The target is ribosome hibernation promoting factor from the Bacteroidota/Chlorobiota group.

Target sequence: MNVQVTARRFKAHDSLREYAQNEVSKLERYFDNIIGADVILSFEKPRDSVKTAEISLSVYSKKIIAKESSDDFIKSIDLAVAKLERQLNRYKSKKRDKKRSSSKVLV

Starting nanobody (VHH), numbered sequentially rather than by an antibody scheme: EVQLVESGGGVVQPGGSLRLSCAASGFILPEDVMYWYRQAAGIERELIARIARDGDPYYVDSVKGRFTISRDNSENTMYLQMNSLRAEDTGLYYCAKTASPKDKNYYGSIWGQGTLVTVSS

A model of the two together, with the target as the first chain:
């Protein structure tokens, strides 16, 4: 999938950008229909050194978003990816349940 | 109660090997991403390795090819196998996980006490 990484008001090192691209791309293991992803890296409050990762997945006509903060961008990306993984699993489970219970209706 | 306890540090010659352990309690390892950090004297803690929930490893360039992160879910323990040790690997080694939402400091990490690795030349 196509992953766009934006660092707000700083230049992210290539290794950090590659980390975000690689970890977000792994979400395709859980859900086949991810069209793309946008990763926004920012400092939430400079005096607190809060490092935020906001990851938005485009899935069909829907956006699934996770925003996480920590003292390290890598940790914030990991937290956001984990949250998205849980959301995708819940979405996939609901889709399977809805499909089974309403399999008579074509989608 | 979430607790992390590191062990396995010691004094080793350059080129030697050590295996560090991080025993976890209060959670199970597959639930969280786990990290190894190290801190040399006068330097901030630096990430060196991470194991994802699915077991996928990540290493910083300075340790890639020499260190191996792993876990044993039946022992609820994470490991760091360190080979080809160098003098610059000397420092305190910490395992870590992200703080739970119930902790006072959501932005910090939960750390172990650290285990000292000394590579003497």
């Amino acid at each position: 999938m196509n992953v766009q990484v934006t660092a707000r008001r700083f230049k992210a090192h290539d290794s950090l950008r590659e980390y975000a691209q690689n970890e977000v791309s792994k979400l395709e293991r859980y859900f086949d229909n991810i069209i793309g992803a946008d990763v926004i890296l920012s400092f939430e409050k400079p005096r607190d050194s809060v490092k935020t990762a906001e990851i938005s997945l485009s899935v069909y006509s829907k956006k699934i978003i996770a925003k996480e903060s920590s003292d390290d961008f890598i940790k914030s990306i990991d937290l956001a990816v984990a949250k998205l993984e849980r959301q995708l699993n819940r979405y996939k489970s609901k889709k399977r349940d809805k499909k089974r219970s309403s399999s008579k209706v074509l989608v | 109660e979430v607790q992390l306890v590191e062990s396995g540090g010691g004094v080793v010659q350059p080129g030697g090997s050590l295996r560090l352990s991080c025993a976890a309690s209060g959670f199970i390892l597959p639930e969280d991403v786990m990290y190894w950090y190290r801190q040399a004297a006068g330097i901030e803690r630096e990430l060196i390795a991470r194991i994802a929930r699915d077991g996928d490893p990540y290493y910083v360039d300075s340790v890639k090819g020499r260190f191996t992160i792993s876990r044993d879910n039946s022992e609820n323990t994470m490991y760091l196998q360190m080979n080809s040790l160098r003098a610059e690997d000397t420092g305190l080694y910490y395992c870590a996980k992200t703080a739970s939402p119930k902790d006072k400091n959501y932005y910090g990490s939960i750390w172990g006490q650290g285990t000292l690795v000394t590579v003497s030349s």

All structures and binding outcomes here are computed predictions, with no experiments behind them.

## Step 1: V33R+T98D

The binder carrying V33R+T98D is predicted to underperform the reference, meaning the best design so far, here the starting nanobody. In the reference, binder V33 in CDR1 rests against target D78, and binder T98 in CDR3 against target K75 and L79. The variant cannot be placed reliably on the target. Charged side chains may suit these packing positions poorly, but the two effects cannot be separated.

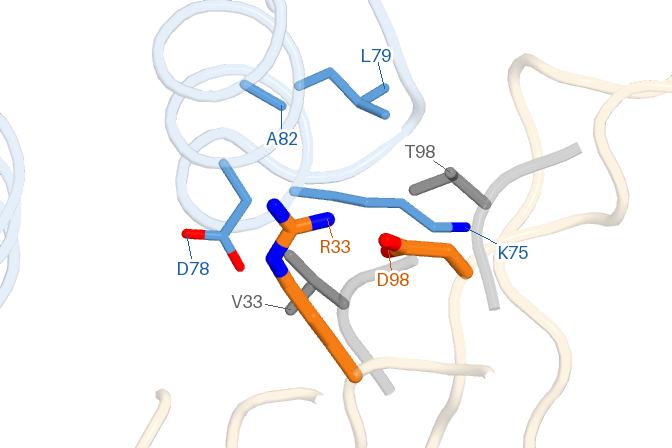
V33R+T98D beside target K75, D78, L79 and A82, with old side chains gray, new ones orange and target residues blue. Only one of the repeated predictions is pictured each time, with dashes for its possible hydrogen bonds; the description keeps to bonds found in a majority of the models.

## Step 2: P57I

With P57I in place, predicted binding is worse than for the reference. Binder P57 in CDR2 has no consistent contact with the target, yet the isoleucine variant lacks a dependable binding pose. The contacts do not explain the loss.

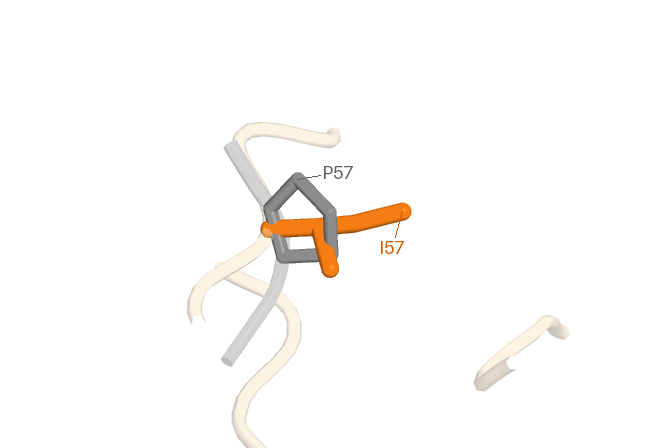
P57I, with no target residue close enough to draw.

## Step 3: S100P

The S100P variant's predicted binding surpasses that of the reference. Neither residue at this CDR3 position makes steady contact with the target. Elsewhere, binder Y106 gains packing against target V50, S69 and S70, while binder D54 loses its salt bridge to target R29. Proline restricts the backbone and may hold the loop in a shape that presents Y106. S100P is carried forward.

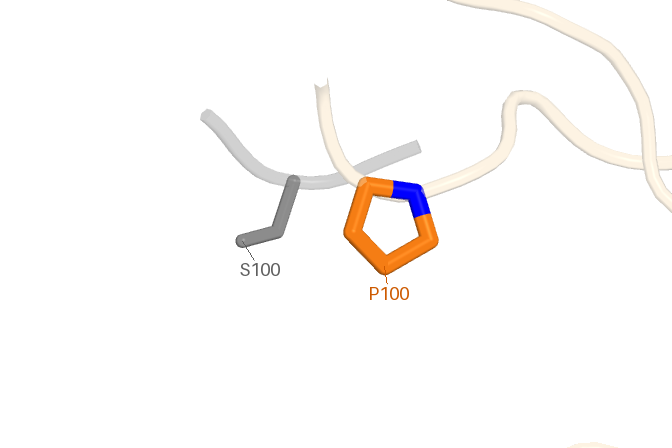
S100P, with no target residue near enough to show.

## Step 4: S109K

Modelling says S109K greatly weakens the interface. Binder S109 in CDR3 hydrogen-bonds to target D71 and K75, and also makes a backbone hydrogen bond to D71. With lysine, no reliable pose emerges. A long, positive side chain probably fits badly where a small hydroxyl sits beside the target's own lysine.

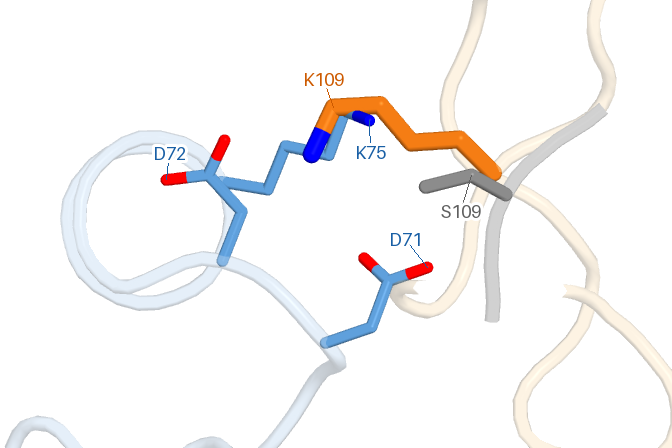
S109K laid onto the earlier design's pose, with target D71, D72 and K75.

## Step 5: Y58R

The computed read on Y58R is a probable loss in affinity. Binder Y58 in CDR2 lies against Y19 on a target helix. Arginine gives up that contact for a salt bridge to target E23, which also brings its charge near target K26. The ion pair apparently cannot repay the lost aromatic packing and the added repulsion.

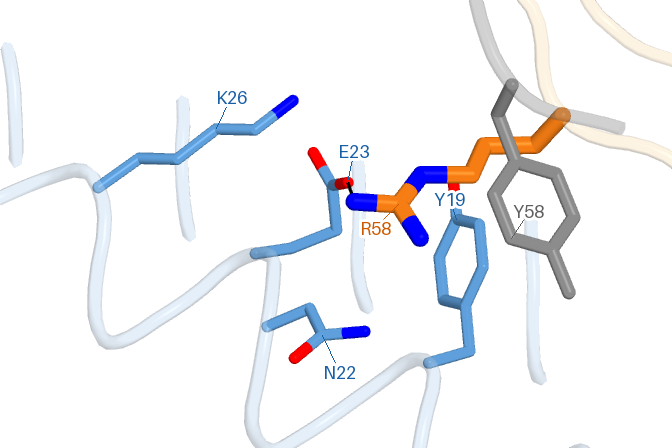
Y58R with target Y19, N22, E23 and K26.

## Step 6: Y58F+D103T

The binder carrying Y58F+D103T is predicted to match the reference. Phenylalanine keeps the packing against target Y19, suggesting that the ring matters more than the hydroxyl. Binder position 103 in CDR3 has no stable contact before or after, and the binder's framework residue Y37 gains a hydrogen bond to target K75. Neither mutation is kept.

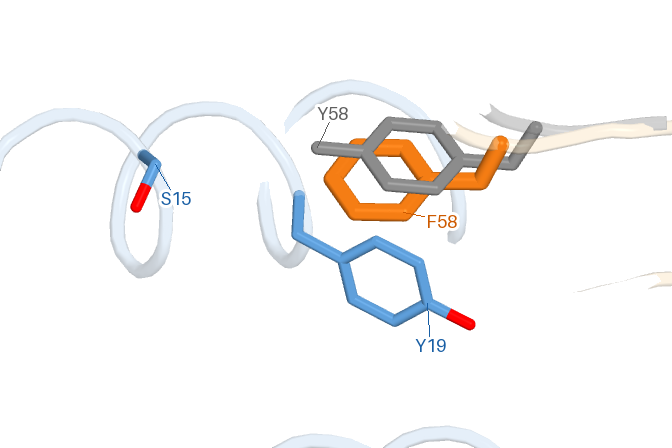
Y58F with target S15 and Y19.

## Step 7: D54I

With D54I in place, the modelled binder engages the target less well than the reference does. Binder D54 in CDR2 only grazes target Y30, and isoleucine grazes target Y30 and E85. Binder R50 gains a salt bridge to target D78, and binder R53 is no longer near the like charge of target R86. Both changes look favorable, so the contacts leave the loss unexplained.

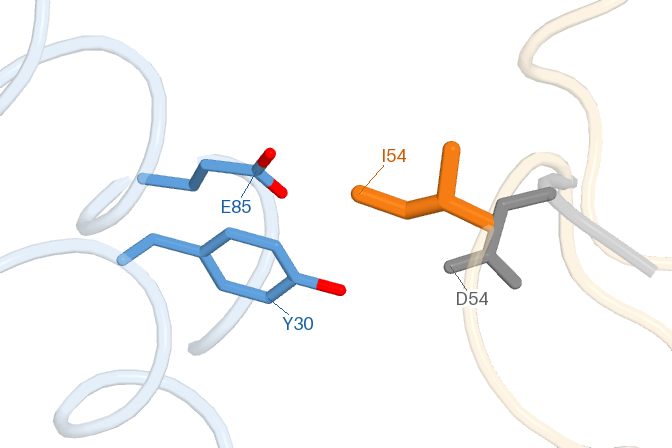
D54I with target Y30 and E85.

## Step 8: N105G

The N105G variant's predicted binding parallels that of the reference. Binder N105 in CDR3 brushes target E68 and S69, while glycine brushes only S69. Binder Y37 again picks up a hydrogen bond to target K75. The asparagine side chain seems to contribute little, and the reference stays unchanged.

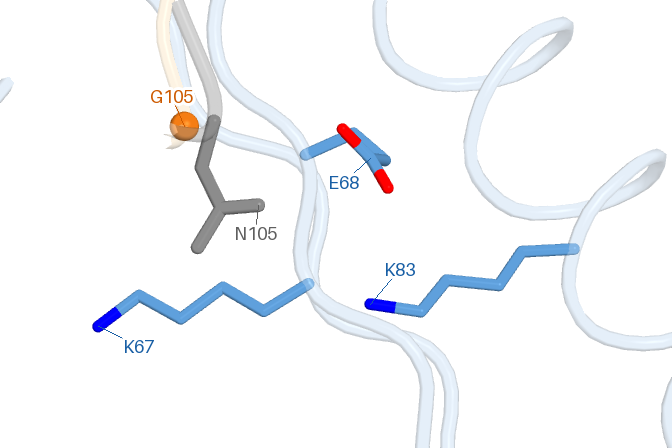
N105G with target K67, E68 and K83.

## Step 9: R50I

Modelling says R50I severely weakens the interface. Binder R50 in CDR2 hydrogen-bonds to target Y19 and forms a salt bridge with target E23, despite lying near target K26. An isoleucine side chain can make neither bond, which probably explains why the variant finds no convincing pose.

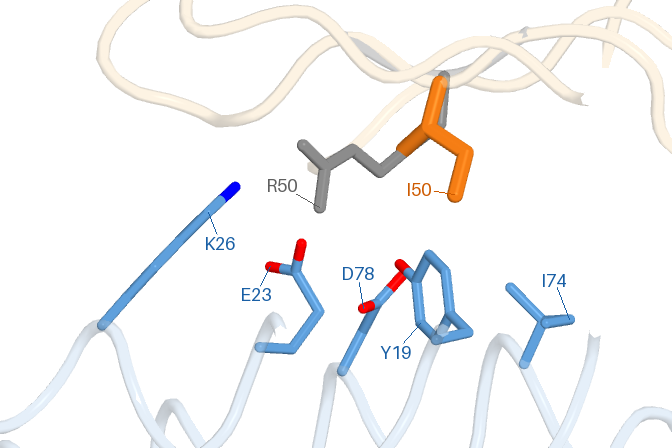
R50I laid onto the earlier design's pose, with target Y19, E23, K26, I74 and D78.

## Step 10: P57I+G108H

For P57I+G108H, the prediction is a likely gain in affinity. Binder I57 now lightly touches target K26, and binder H108 in CDR3 skims target D71 as glycine did. The larger changes lie elsewhere: binder Y35 gains packing against target I74, binder R50 gains a salt bridge to target D78, and binder Y37 trades packing against target K75 for a hydrogen bond to it.

P57I alone is unfavorable in the starting design, so the benefit could come from G108H, from the pairing, or from the presence of P100. No variant isolates G108H. Both mutations are carried forward.

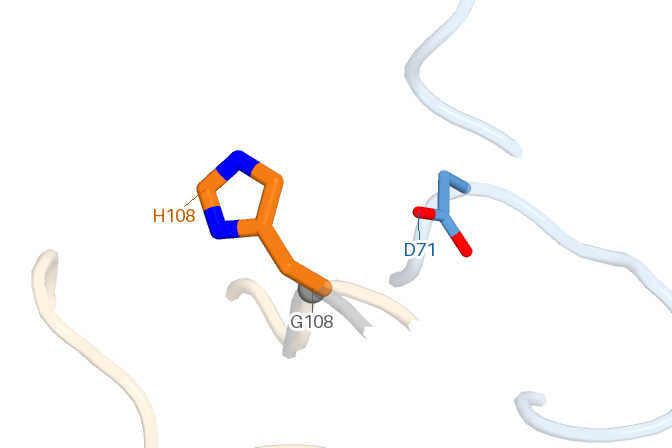
G108H with target D71.

## Step 11: H108K+S109N

The binder carrying H108K+S109N is predicted to fall far short of the reference. Binder K108 makes a backbone hydrogen bond to target K75, but N109 loses serine's hydrogen bonds to target D71 and only skirts D71, D72 and K75. Binder Y35 also loses its packing against target K75, binder Y37 its hydrogen bond to that lysine, and binder R50 its bridge to target D78. Losing the serine is a plausible cause, although either mutation could contribute.

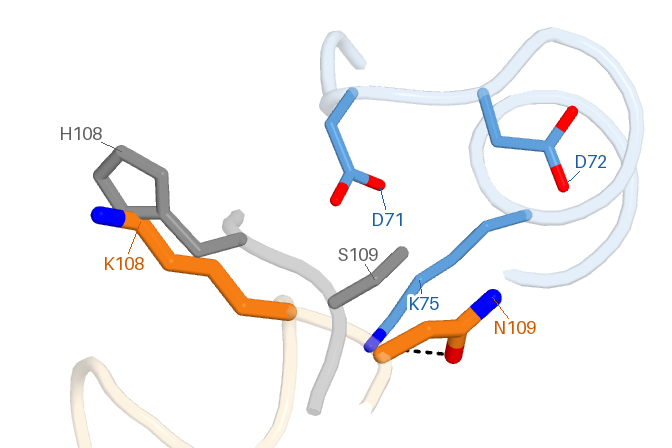
H108K+S109N with target D71, D72 and K75.

## Step 12: S109A

With S109A in place, predicted engagement is far worse than for the reference. Alanine keeps the backbone hydrogen bond to target D71 and the packing against target K75, but lacks the hydroxyl that also bonds to D71. Binder Y107 loses its backbone pairing with D71 and its contact with target S70, and the bridge from binder R50 to target D78 disappears. New packing of binder Y37 against target D72 does not compensate. The hydroxyl appears to help hold CDR3 against this target loop.

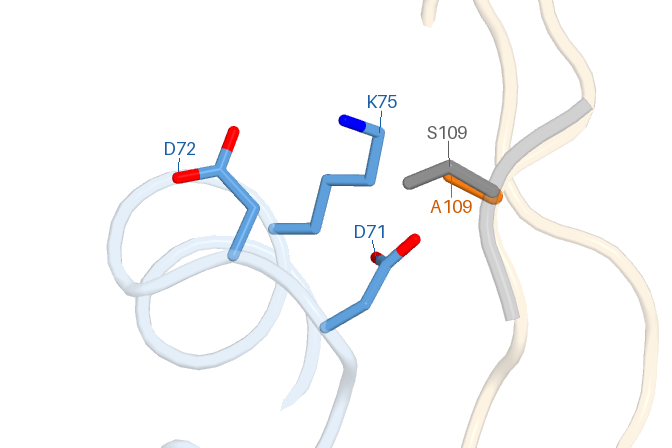
S109A with target D71, D72 and K75.

## Step 13: V33A

The V33A variant's computed binding is on a par with that of the reference. Binder V33 by now makes only marginal contact with target D78, and alanine makes none that persists. Packing of binder Y58 against target N22 and of binder Y107 against target S70 is also lost, at no evident cost. Valine's bulk seems dispensable, but V33A is not kept.

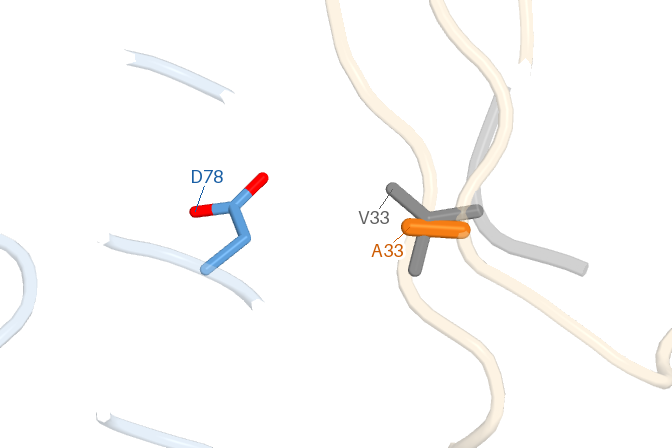
V33A with target D78.

## Step 14: T98I

Modelling says T98I strengthens the interface. In the reference, binder T98 packs only against target K75, whereas isoleucine reaches both K75 and L79 on that helix. Isoleucine keeps threonine's branched shape and adds nonpolar surface, which likely suits the leucine and the hydrocarbon stem of the lysine. Binder Y107 loses its packing against target S70. T98I joins the reference.

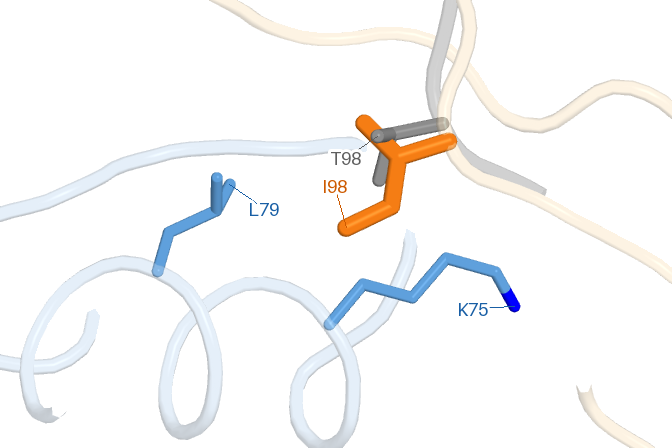
T98I with target K75 and L79.

## Step 15: R50T

The computed read on R50T is a probable large loss in affinity. Binder R50 now forms salt bridges with both target E23 and D78 while hydrogen-bonding to target Y19. The threonine variant has no trustworthy pose. Although polar, threonine is uncharged and presumably too short to span these partners.

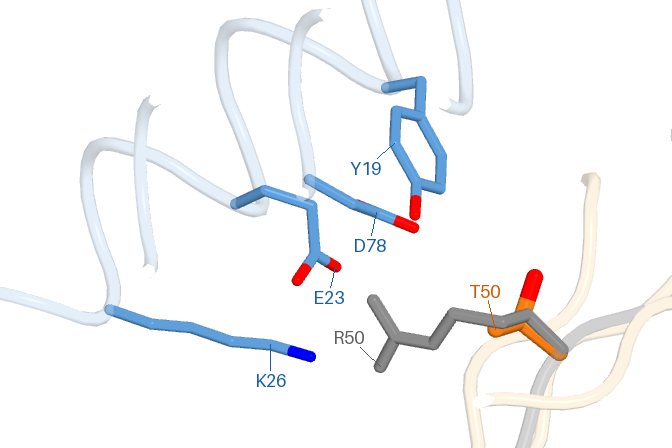
R50T laid onto the earlier design's pose, with target Y19, E23, K26 and D78.

## Step 16: R50Q

The binder carrying R50Q is expected to bind far less well than the reference. Glutamine retains the hydrogen bond to target Y19 but loses both salt bridges, and the binder shifts on the target. Binder Y35 comes off target I74, and binder D56 loses its bridge to target R29 along with its unfavorable closeness to target E23. Together with R50I and R50T, this suggests that the position needs arginine's charge as well as its reach.

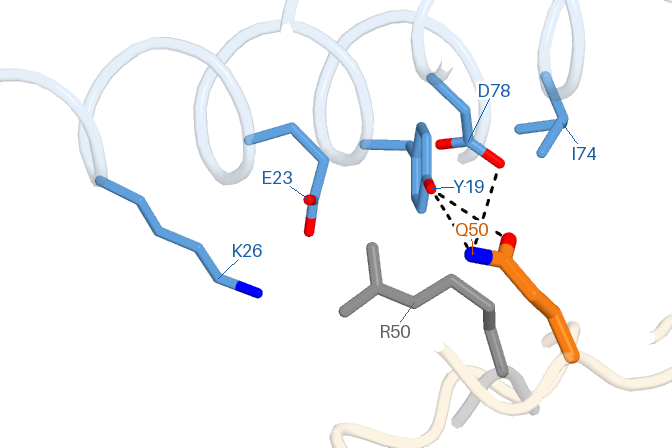
R50Q with target Y19, E23, K26, I74 and D78.

## Step 17: Y35W+I98E

With Y35W+I98E in place, predicted binding is far worse than for the reference. Binder Y35 in CDR1 lies against target I74, K75 and D78 and hydrogen-bonds to D78, while binder I98 covers target K75 and L79. The variant cannot be positioned with confidence. Tryptophan is bulkier and lacks the hydroxyl, and glutamate brings charge to a nonpolar contact, so either or both could be responsible.

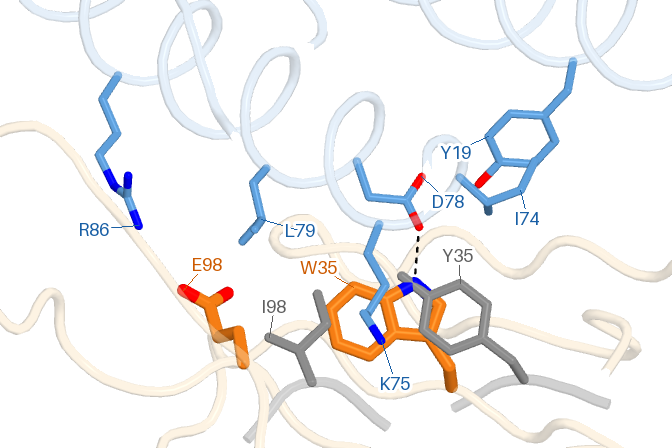
Y35W+I98E with target Y19, I74, K75, D78, L79 and R86.

## Step 18: Y107L

The Y107L variant's modelled binding trails that of the reference. Binder Y107 in CDR3 makes backbone-to-backbone hydrogen bonds with target S69 and D71 and rests against target L79. Leucine keeps all of these, so the contacts do not account for the loss. The broad aromatic ring may simply fit the surface better.

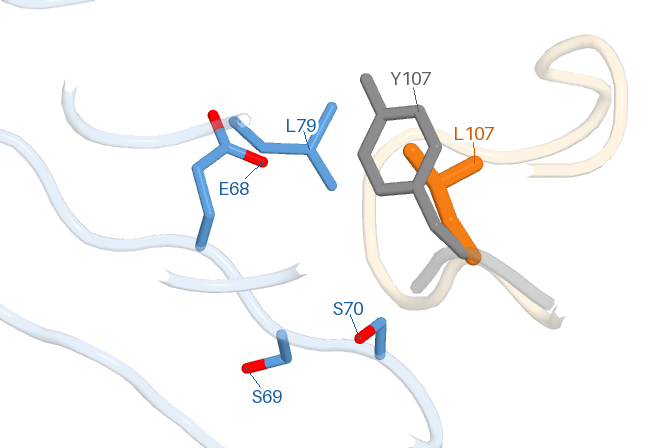
Y107L with target E68, S69, S70 and L79.

## Step 19: D56G+Y107Q

Modelling says D56G+Y107Q weakens the interface. Binder D56 in CDR2 packs against target K26 and forms salt bridges with K26 and R29, though it sits near the like charge of target E23. Glycine keeps none of these contacts. Binder Q107 retains the backbone bond to target S69 and the contact with L79 but loses the bond to D71, and binder Y58 comes off target N22. Both positions give up interactions, so neither takes the blame alone.

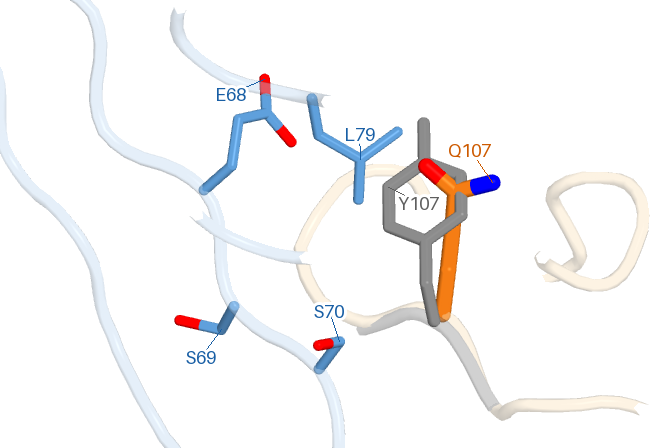
Y107Q with target E68, S69, S70 and L79.

## What the target wants

The best design of the series carries P57I+T98I+S100P+G108H. It is predicted to bind far better than the starting nanobody, and its interface is modelled with confidence.

Final sequence: EVQLVESGGGVVQPGGSLRLSCAASGFILPEDVMYWYRQAAGIERELIARIARDGDIYYVDSVKGRFTISRDNSENTMYLQMNSLRAEDTGLYYCAKIAPPKDKNYYHSIWGQGTLVTVSS

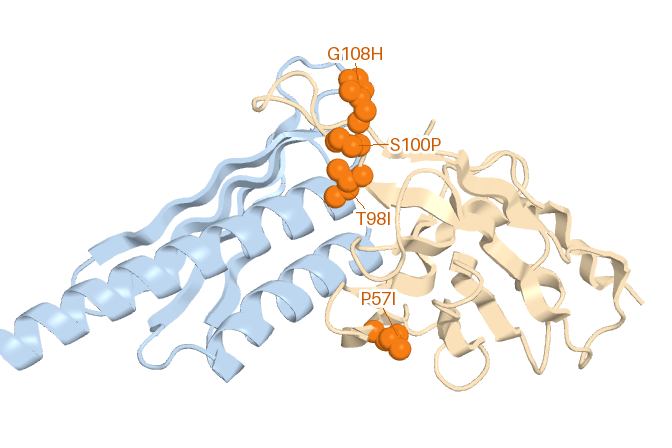
The whole final complex, with the target pale blue, the binder pale orange and side chains that differ from the start as orange spheres.

The predictions most clearly favor arginine at binder position 50, reaching target Y19, E23 and D78, and serine at binder position 109, bonding to target D71 and K75. Every replacement tried at either site brings a large predicted loss.

Along the target helix bearing I74, K75, D78 and L79, the favored design places binder Y35 and a branched, nonpolar I98, with binder Y37 hydrogen-bonding to target D72 and K75. Against the other helix, it uses an aromatic ring at binder position 58 for target Y19, and the acidic binder D56 for target K26 and R29. Binder L47 packs against both target Y19 and I74. In CDR3, the predictions favor proline at 100, with binder Y106 lying on target V50 and S69 to D71, and tyrosine at 107, whose backbone pairs with target S69 and D71. Binder I57 and H108 are supported only as a pair.

The binder tolerates V33A, N105G and Y58F+D103T without predicted gain. The predictions argue against removing the charge at binder position 50, removing the hydroxyl or adding bulk at 109, trading the ring at 58 for arginine or the ring at 107 for leucine, and putting isoleucine at 54. Acidic residues at 98 also look unfavorable, although they appear only alongside other mutations.